Interviewer: How does a binder cover a surface where greasy side chains lie among charges of both signs? That is the problem at this site on a DUF6968 domain-containing protein from Hyphomicrobiales.

The target sequence is MLIATRLITLIQNSNKIQVEVRLFAPIKEEADWICWYEIDWPSARRSSFAAGLDSMQAIYLAQQKIGIDIYMSNHHAKGSIYWQTPNSGYGFPVPKNGRVFLVGEDKIFDG

The starting 70-residue minibinder is SAEERYQALFDEFYEYLEKALDELDARGASPEEREKVLQAFVQLANQFMATFGVTEAELRAEFLRRYNQR

Co-folded model of the target and the binder:
């Protein structure tokens, strides 16, 4: 069940494309909770998940993992994607050590 | 299954780690910078994978084994 969405803007060939980020209701599995998400990149849909000890943790970790996926993408590295304004972040909870994996100029904004 | 989910997460984080290490090596990053990035990445991956019973040390060893076997 879809529970939240965000539209982020991708600039591709001078065109603005809306990329939908989708978060789904956590699902109880035998040992943990699984929260699925999607990022609808124009090249291919990213479908992945996070696992948590309860539904709250699963949702929180999934949002962090979305943030990581965006920051690790080539679109972020090129500076061609934004949420509200360029270089203002994407509004997802991204752990601080997650940003250390970025190379190039984007590392400057985190530290 | 839990095993399939573990492997999916491992593959995703490994892919990000591989890219990061290759870029550091390509630009001649210092051993200190390389170790700092590796350790931060292992801690990050562990944050998402601890519910599967893996330790940070086990993740580090598995990531490096796979990277060094390329």
């Amino acid at each position: 069940m879809l529970i939240a969405t965000r539209l982020i803007t991708l600039i591709q060939n001078s065109n603005k494309i809306q990329v939908e980020v989708r978060l789904f209701a956590p699902i109880k599995e035998e040992a943990d909770w699984i929260c699925w998400y999607e990022i609808d990149w124009p090249s291919a849909r990213r479908s992945s998940f996070a696992a948590g000890l309860d539904s709250m943790q699963a949702i929180y970790l999934a949002q962090q993992k979305i943030g990581i996926d965006i920051y690790m993408s080539n679109h972020h590295a090129k500076g061609s994607i934004y949420w509200q304004t360029p270089n203002s972040g994407y509004g997802f909870p991204v752990p601080k050590n997650g940003r250390v994996f970025l190379v190039g100029e984007d590392k400057i904004f985190d530290g | 299954s839990a095993e399939e989910r573990y492997q999916a997460l491992f593959d995703e984080f490994y892919e990000y780690l591989e890219k990061a290490l290759d870029e550091l090596d390509a630009r001649g990053a210092s051993p200190e910078e390389r170790e700092k990035v590796l350790q931060a990445f292992v801690q990050l991956a562990n944050q998402f994978m601890a519910t599967f019973g893996v330790t940070e040390a086990e993740l580090r060893a598995e990531f490096l084994r796979r990277y060094n076997q390329r």

Designer: It uses two helices. The first runs past the target's Phe49, Arg46, Lys65 and Asp69, while the second meets the target's Leu61, Ile68, Pro95 and Phe101. All structures and binding effects here are predictions from modelled interfaces, not measurements.

Interviewer: Each mutant alters the binder and is compared with the parent sequence, the best so far. What do Y16H and Q43N do?

Designer: The mutant scores below the parent. Tyr16, on the first helix, hydrogen-bonds to the target's Arg46 and Asp69, whereas the shorter histidine keeps only a contact with target Met72. Position 43 just grazes target Asn97 either way, so the lost bonds are the likelier cause.

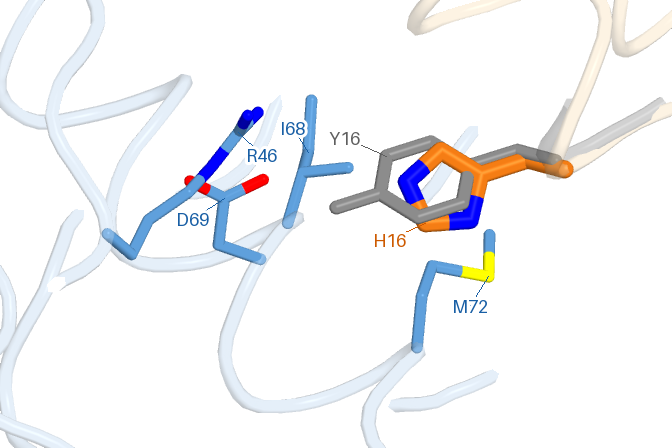
Y16H near target Arg46, Asp69 and Met72, with the old side chain gray, the new one orange and target residues blue. In every panel, a dashed line is a polar contact in that particular model; the text goes by what most predictions agree on, which may be fewer bonds.

Interviewer: And L44M, N46I and T51V, on the second helix?

Designer: They give a predicted gain and all enter the parent sequence. Valine replaces threonine's hydroxyl with a methyl and touches the target's Ala51 as well as Leu53, which may suit that nonpolar spot. Met44 keeps target Ile68 and Pro95 but gives up Gly98 and Phe101, and Ile46 has no lasting contact. The credit cannot be divided.

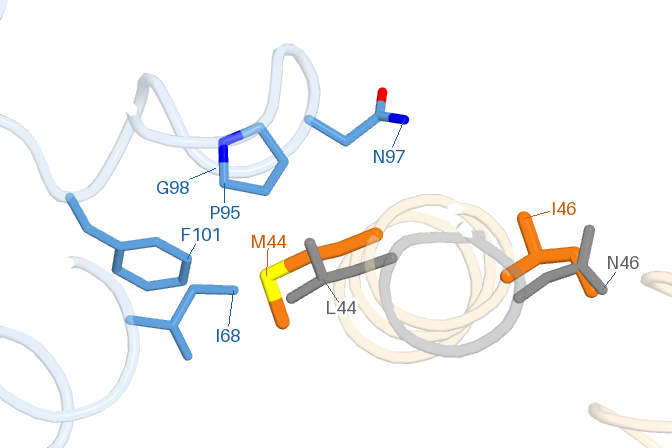
L44M and N46I with target Ile68, Pro95 and Phe101.

Interviewer: What about R5L, F13Y and Q43H?

Designer: That is a large predicted loss. The binder's Arg5 forms salt bridges with the target's Glu30 and Asp32. Leucine still lies against target Ile34 and Phe49 but has no charge to offer, which probably matters. Tyr13 stays on target Lys65, while His43 leaves target Asn97.

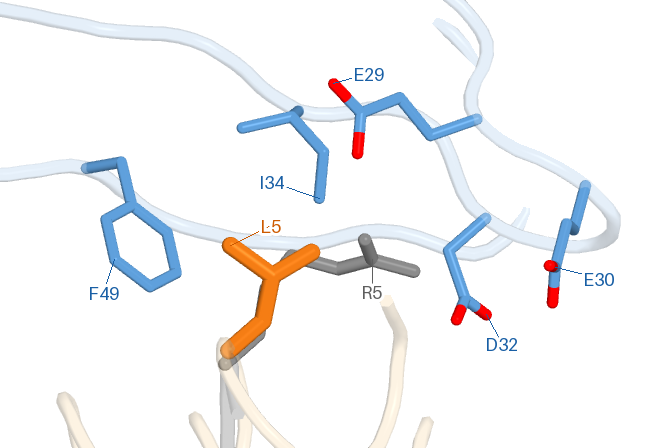
R5L among target Glu30, Asp32, Ile34 and Phe49.

Interviewer: How do R5F and F48Q fare?

Designer: They score far below the parent. Phe5 also forfeits the salt bridges. On the second helix, Gln48 hydrogen-bonds to the backbone of target Leu61 but loses the old ring's contacts with target Gln64, Ile68 and Pro95. One polar bond may be poor compensation for that nonpolar cover.

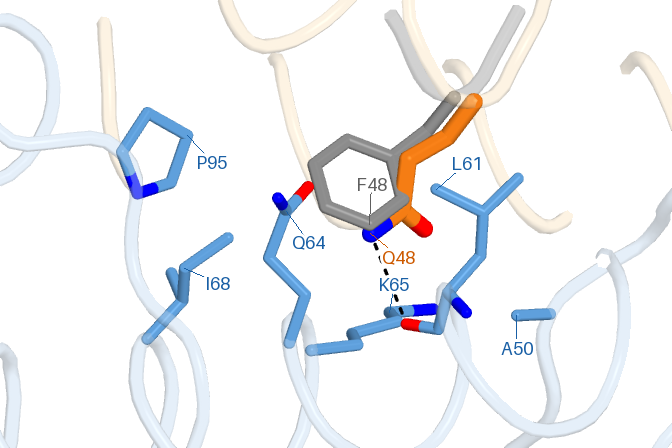
F48Q beside target Leu61, Lys65 and Ile68.

Interviewer: Suppose the substitutions are L9S, F13E and V51F.

Designer: The predicted loss is large. Leu9 rests on the target's Phe49 and Lys65, and Phe13 on that same lysine, but serine and glutamate only brush those surfaces. Phe51 trades target Leu53 for Asp32. Stripping two hydrophobic side chains from the first helix plausibly loosens it.

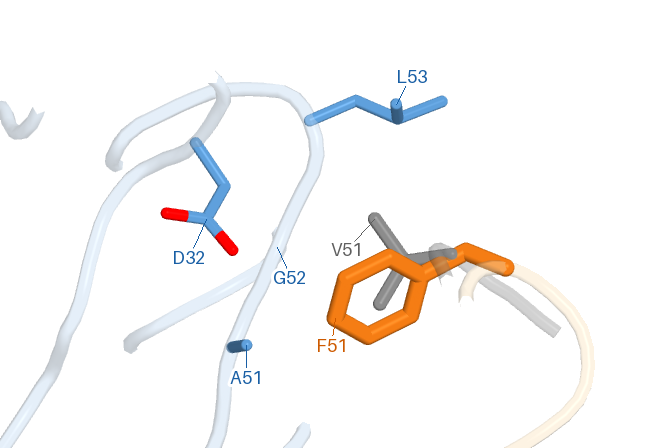
V51F near target Asp32, Ala51 and Leu53.

Interviewer: What happens with S1N, L9R and Y16H?

Designer: This mutant falls far below the parent. It has no reliable modelled placement, so its contacts cannot be read. The terminal Ser1 hardly meets the target to begin with. I suspect Arg9, which would bring positive charge near target Lys65, along with the loss of Tyr16.

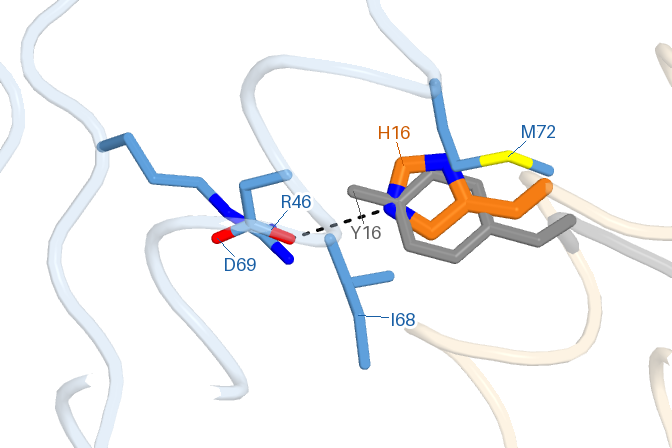
Y16H with target Arg46, Ile68, Asp69 and Met72.

Interviewer: And E12Q, F13D and Y16L together?

Designer: They bring a large predicted loss. Glu12 pairs with the target's Arg46 and Lys65, whereas neutral glutamine retains only the hydrogen bond to target Ser48. Leu16 cannot bond to target Asp69 and also leaves Ile68. Asp13 does form a salt bridge with target Lys65, apparently without making up the difference.

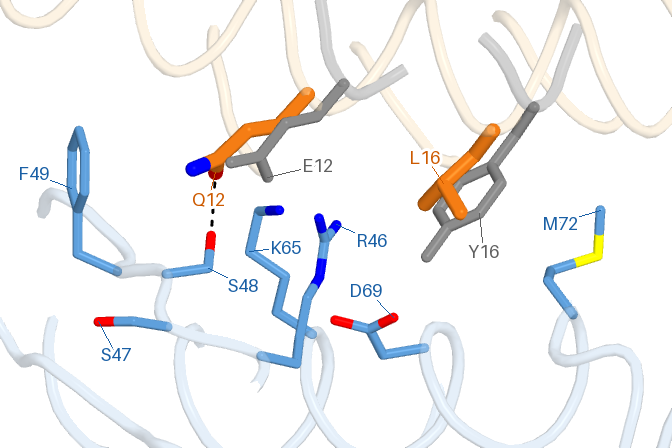
E12Q and Y16L near target Arg46, Ser48, Lys65 and Asp69.

Interviewer: What do L9Y and F52H give?

Designer: A score far below the parent's. Tyr9 keeps leucine's contacts and adds a hydrogen bond to the backbone of target Ala51. However, His52 loses phenylalanine's contact with that alanine, and the binder's Val51 loses it too. The end of the second helix may be less well seated.

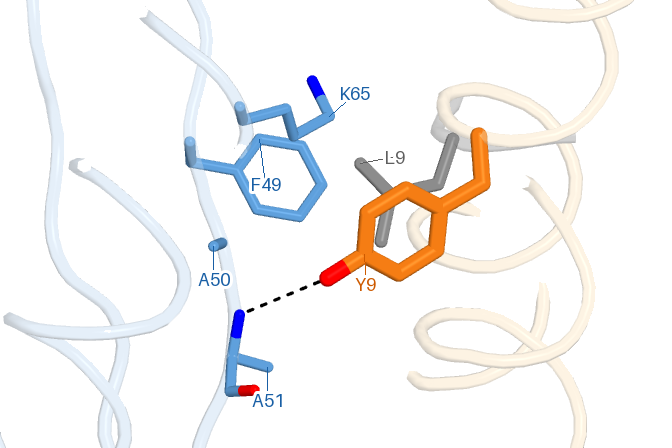
L9Y beside target Phe49, Ala51 and Lys65.

Interviewer: How about L9F, E12D and M44F?

Designer: The prediction is a large loss. Asp12 keeps both salt bridges but drops the bond to target Ser48. Phe9 adds target Ala50, and Phe44 adds target Asn97, Gly98 and Phe101, although the binder's Phe13 leaves target Lys65. These contacts do not readily explain so steep a fall.

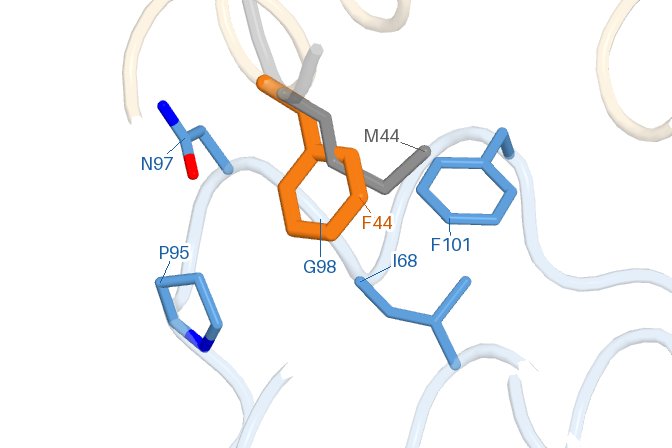
M44F among target Ile68, Pro95, Gly98 and Phe101.

Interviewer: What is the result of L9W, F48L and V51L?

Designer: It scores far below the parent, with no trustworthy bound arrangement. Tryptophan may be too bulky for Leu9's place against target Phe49 and Lys65, but positions 48 and 51 also lie in the interface, so the cause stays open.

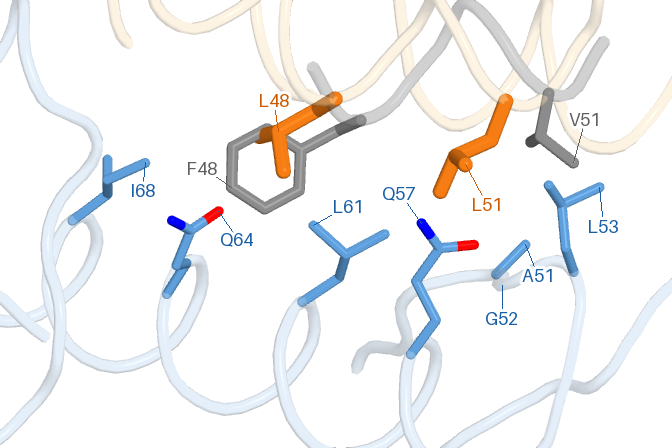
F48L and V51L near target Leu53, Leu61 and Ile68.

Interviewer: And A8R with A45R?

Designer: That pair gives a large predicted loss. Ala8 sits against target Phe49. Arginine keeps that contact and bonds to the backbone of target Ser47, but comes close to target Arg46, where repulsion is likely. Arg45 finds no stable partner. The binder shifts, and its second helix loses contacts with target Leu61 and Ile68.

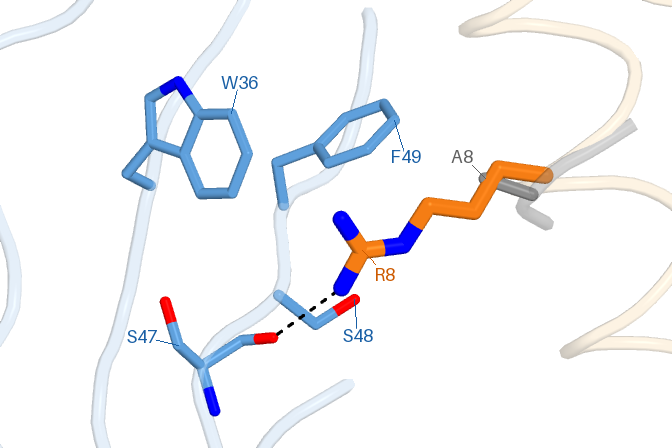
A8R beside target Trp36, Ser47 and Phe49.

Interviewer: What about E12D, Y16K and M44F?

Designer: The mutant lands far below the parent. Lys16 makes a salt bridge with target Asp69 but approaches target Arg46, while Asp12 keeps its bonds but nears Asp69 itself. With opposite charges so close on the target, attracting one may mean repelling the other. Phe44 again touches more than methionine does.

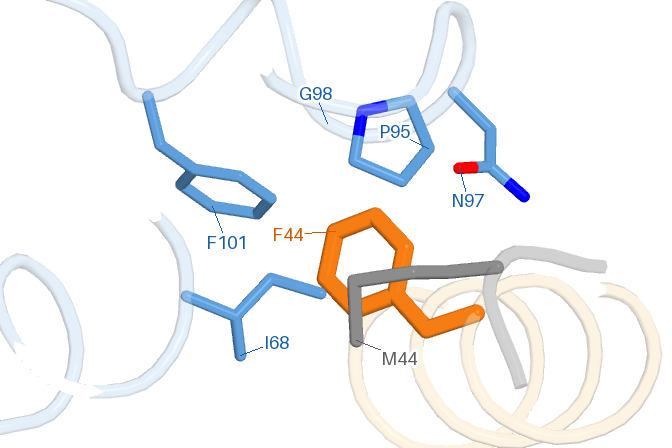
M44F with target Pro95, Asn97 and Phe101.

Interviewer: How do L9V and F48K compare?

Designer: They make a large predicted loss. The smaller Val9 holds target Phe49 but loses Lys65. Lys48 hydrogen-bonds to target Gln64, yet leaves Ile68 and Pro95 and puts a charged residue against target Lys65. As with glutamine, a polar side chain seems poorly suited here.

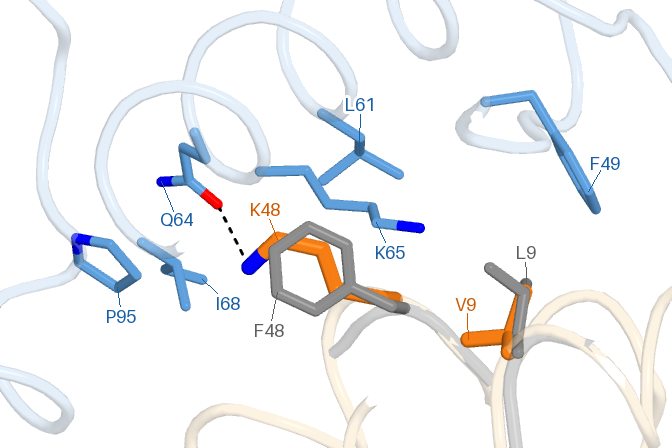
F48K and L9V near target Phe49, Gln64, Lys65 and Ile68.

Interviewer: What do A2R, Q43N and F48L do?

Designer: This mutant scores above the parent and replaces it. Ala2 only skims target Glu30, whereas Arg2 bonds to it through the backbone and forms a salt bridge with target Asp32, a plausible source of the gain. Asn43 leaves target Asn97. Leu48 touches less than phenylalanine but keeps nonpolar contact with target Leu61 and Lys65. Both Q43N and F48L also occur in earlier losses, so their own effects remain uncertain.

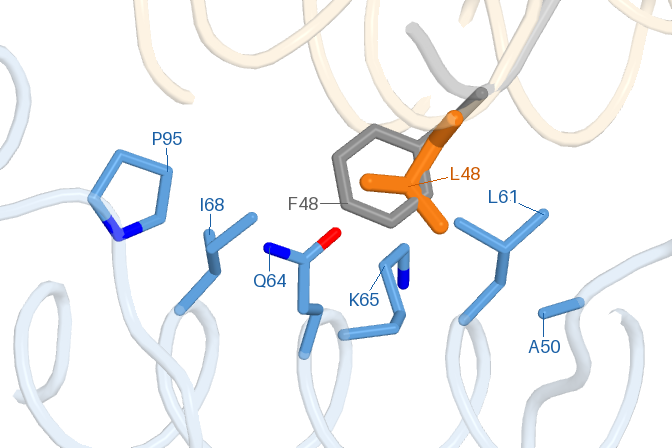
F48L beside target Leu61, Lys65 and Ile68.

Interviewer: And F13M, Y16H and M44F?

Designer: The outcome is a large predicted loss. Met13 gives up the ring's contacts with target Lys65 and Ile68. His16 bonds to target Asp69 but misses Arg46, which the parent's tyrosine reaches. Phe44 spreads further, including onto target Val94, but apparently cannot offset those changes.

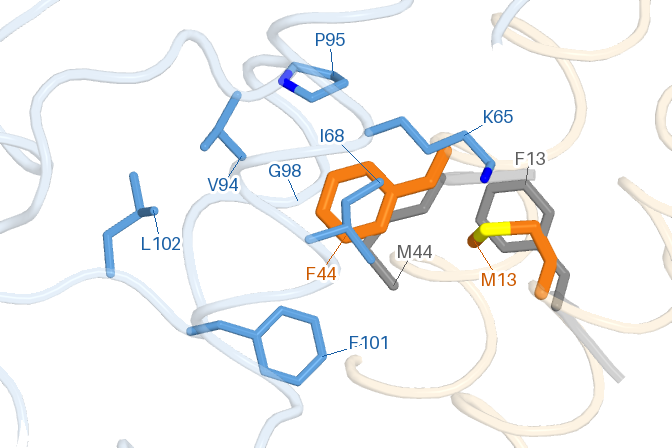
M44F and F13M among target Lys65, Ile68, Val94 and Phe101.

Interviewer: What about L9V, A40K and Q47M?

Designer: They score below the parent. Met47 exchanges glutamine's hydrogen bond to target Gln64 for contact with Pro95, and Lys40 touches target Val100 where alanine meets Phe101. Val9 reaches both target Phe49 and Lys65 this time. No contact clearly accounts for the loss.

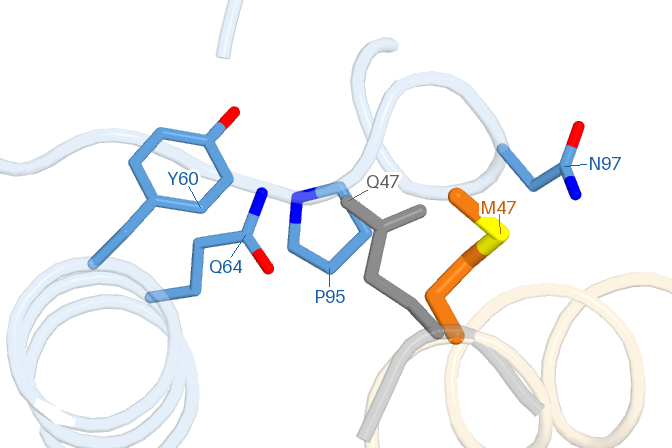
Q47M near target Gln64 and Pro95.

Interviewer: How does the combination of L9V, E12A and F41M fare?

Designer: It scores far below the parent, and the binder's position becomes uncertain. Alanine cannot supply Glu12's bonds to target Arg46, Lys65 and Ser48, making it my main suspect. Replacing Phe41, which touches target Met72, could contribute, as could shortening Leu9.

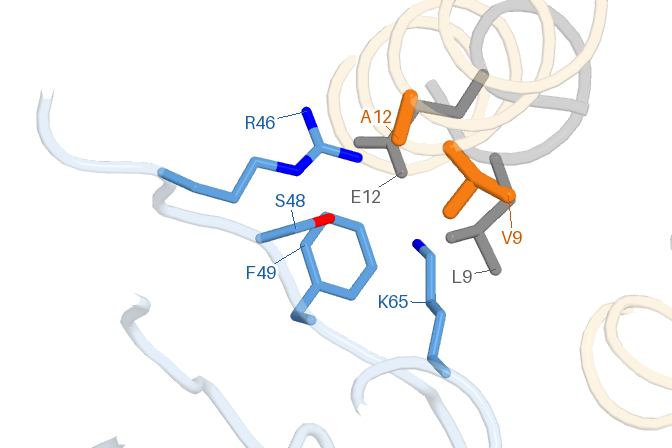
E12A and L9V with target Arg46, Ser48, Phe49 and Lys65.

Interviewer: And A20L with Q47P?

Designer: They yield a predicted gain, and both are carried forward. Leu20 lightly reaches target Met72 and Phe101, where alanine has no lasting contact. Pro47 gives up the bond to target Gln64 and rests against Pro95, while the binder's Leu48 picks up target Ile68. Proline usually strains a helix, and methionine makes the same trade in a losing mutant, so touching Pro95 is unlikely to be the whole explanation.

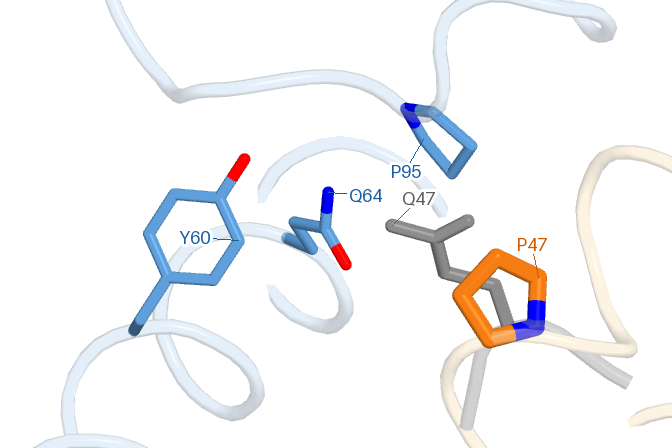
Q47P beside target Tyr60, Gln64 and Pro95.

Interviewer: What happens with L9R, A40M and M44L?

Designer: There is a large predicted loss, with no dependable pose. In the parent, Ala40 meets target Phe101, and Met44 spans target Ile68, Met72, Pro95 and Phe101, so either replacement could disturb that patch. Arg9 is also suspect, since the other mutant carrying it likewise fails to settle.

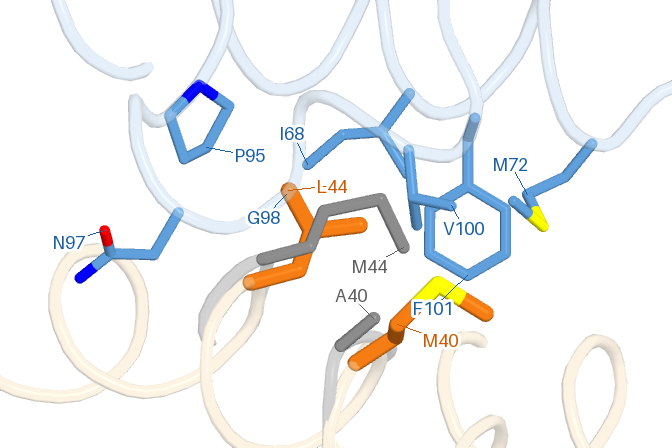
M44L and A40M laid onto the parent's pose, near target Ile68, Pro95 and Phe101.

Interviewer: Which design is best overall?

Designer: The one combining A2R, A20L, Q43N, L44M, N46I, Q47P, F48L and T51V. It scores far above the start, with a confidently predicted interface.

Its sequence is SREERYQALFDEFYEYLEKLLDELDARGASPEEREKVLQAFVNMAIPLMAVFGVTEAELRAEFLRRYNQR

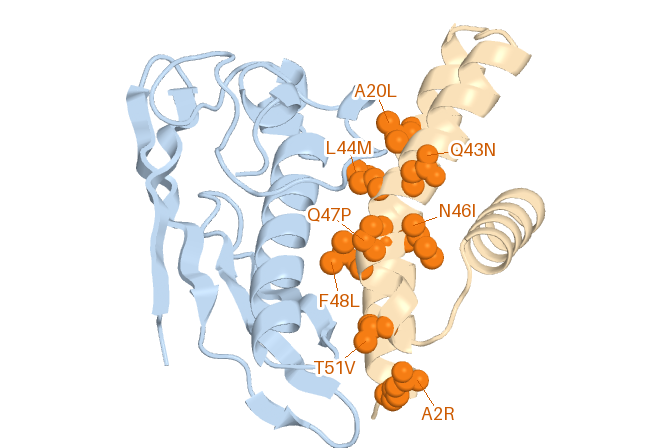
The final complex, with the target pale blue, the binder pale orange and side chains that differ from the start as orange spheres.

Interviewer: So what does this target want from a binder?

Designer: With substitutions always grouped, the lessons are inferences. On the first helix, the predictions favor arginines at 2 and 5 facing the target's Asp32 and Glu29, and glutamate at 12 joining its Arg46, Lys65 and Ser48. They favor small Ala8 and medium-sized Leu9 against target Phe49, Phe13 over target Lys65 and Ile68, and Tyr16 bonding to target Arg46 and Asp69.

On the second helix, they favor nonpolar side chains: Met44 and Leu48 around target Ile68, Pro47 by target Pro95, and Val51 and Phe52 at target Ala51. They disfavor polar residues at 48, aromatic bulk at 9 or 44, removing the charge at 5 or 12, and placing positive charge near the target's Arg46 or Lys65.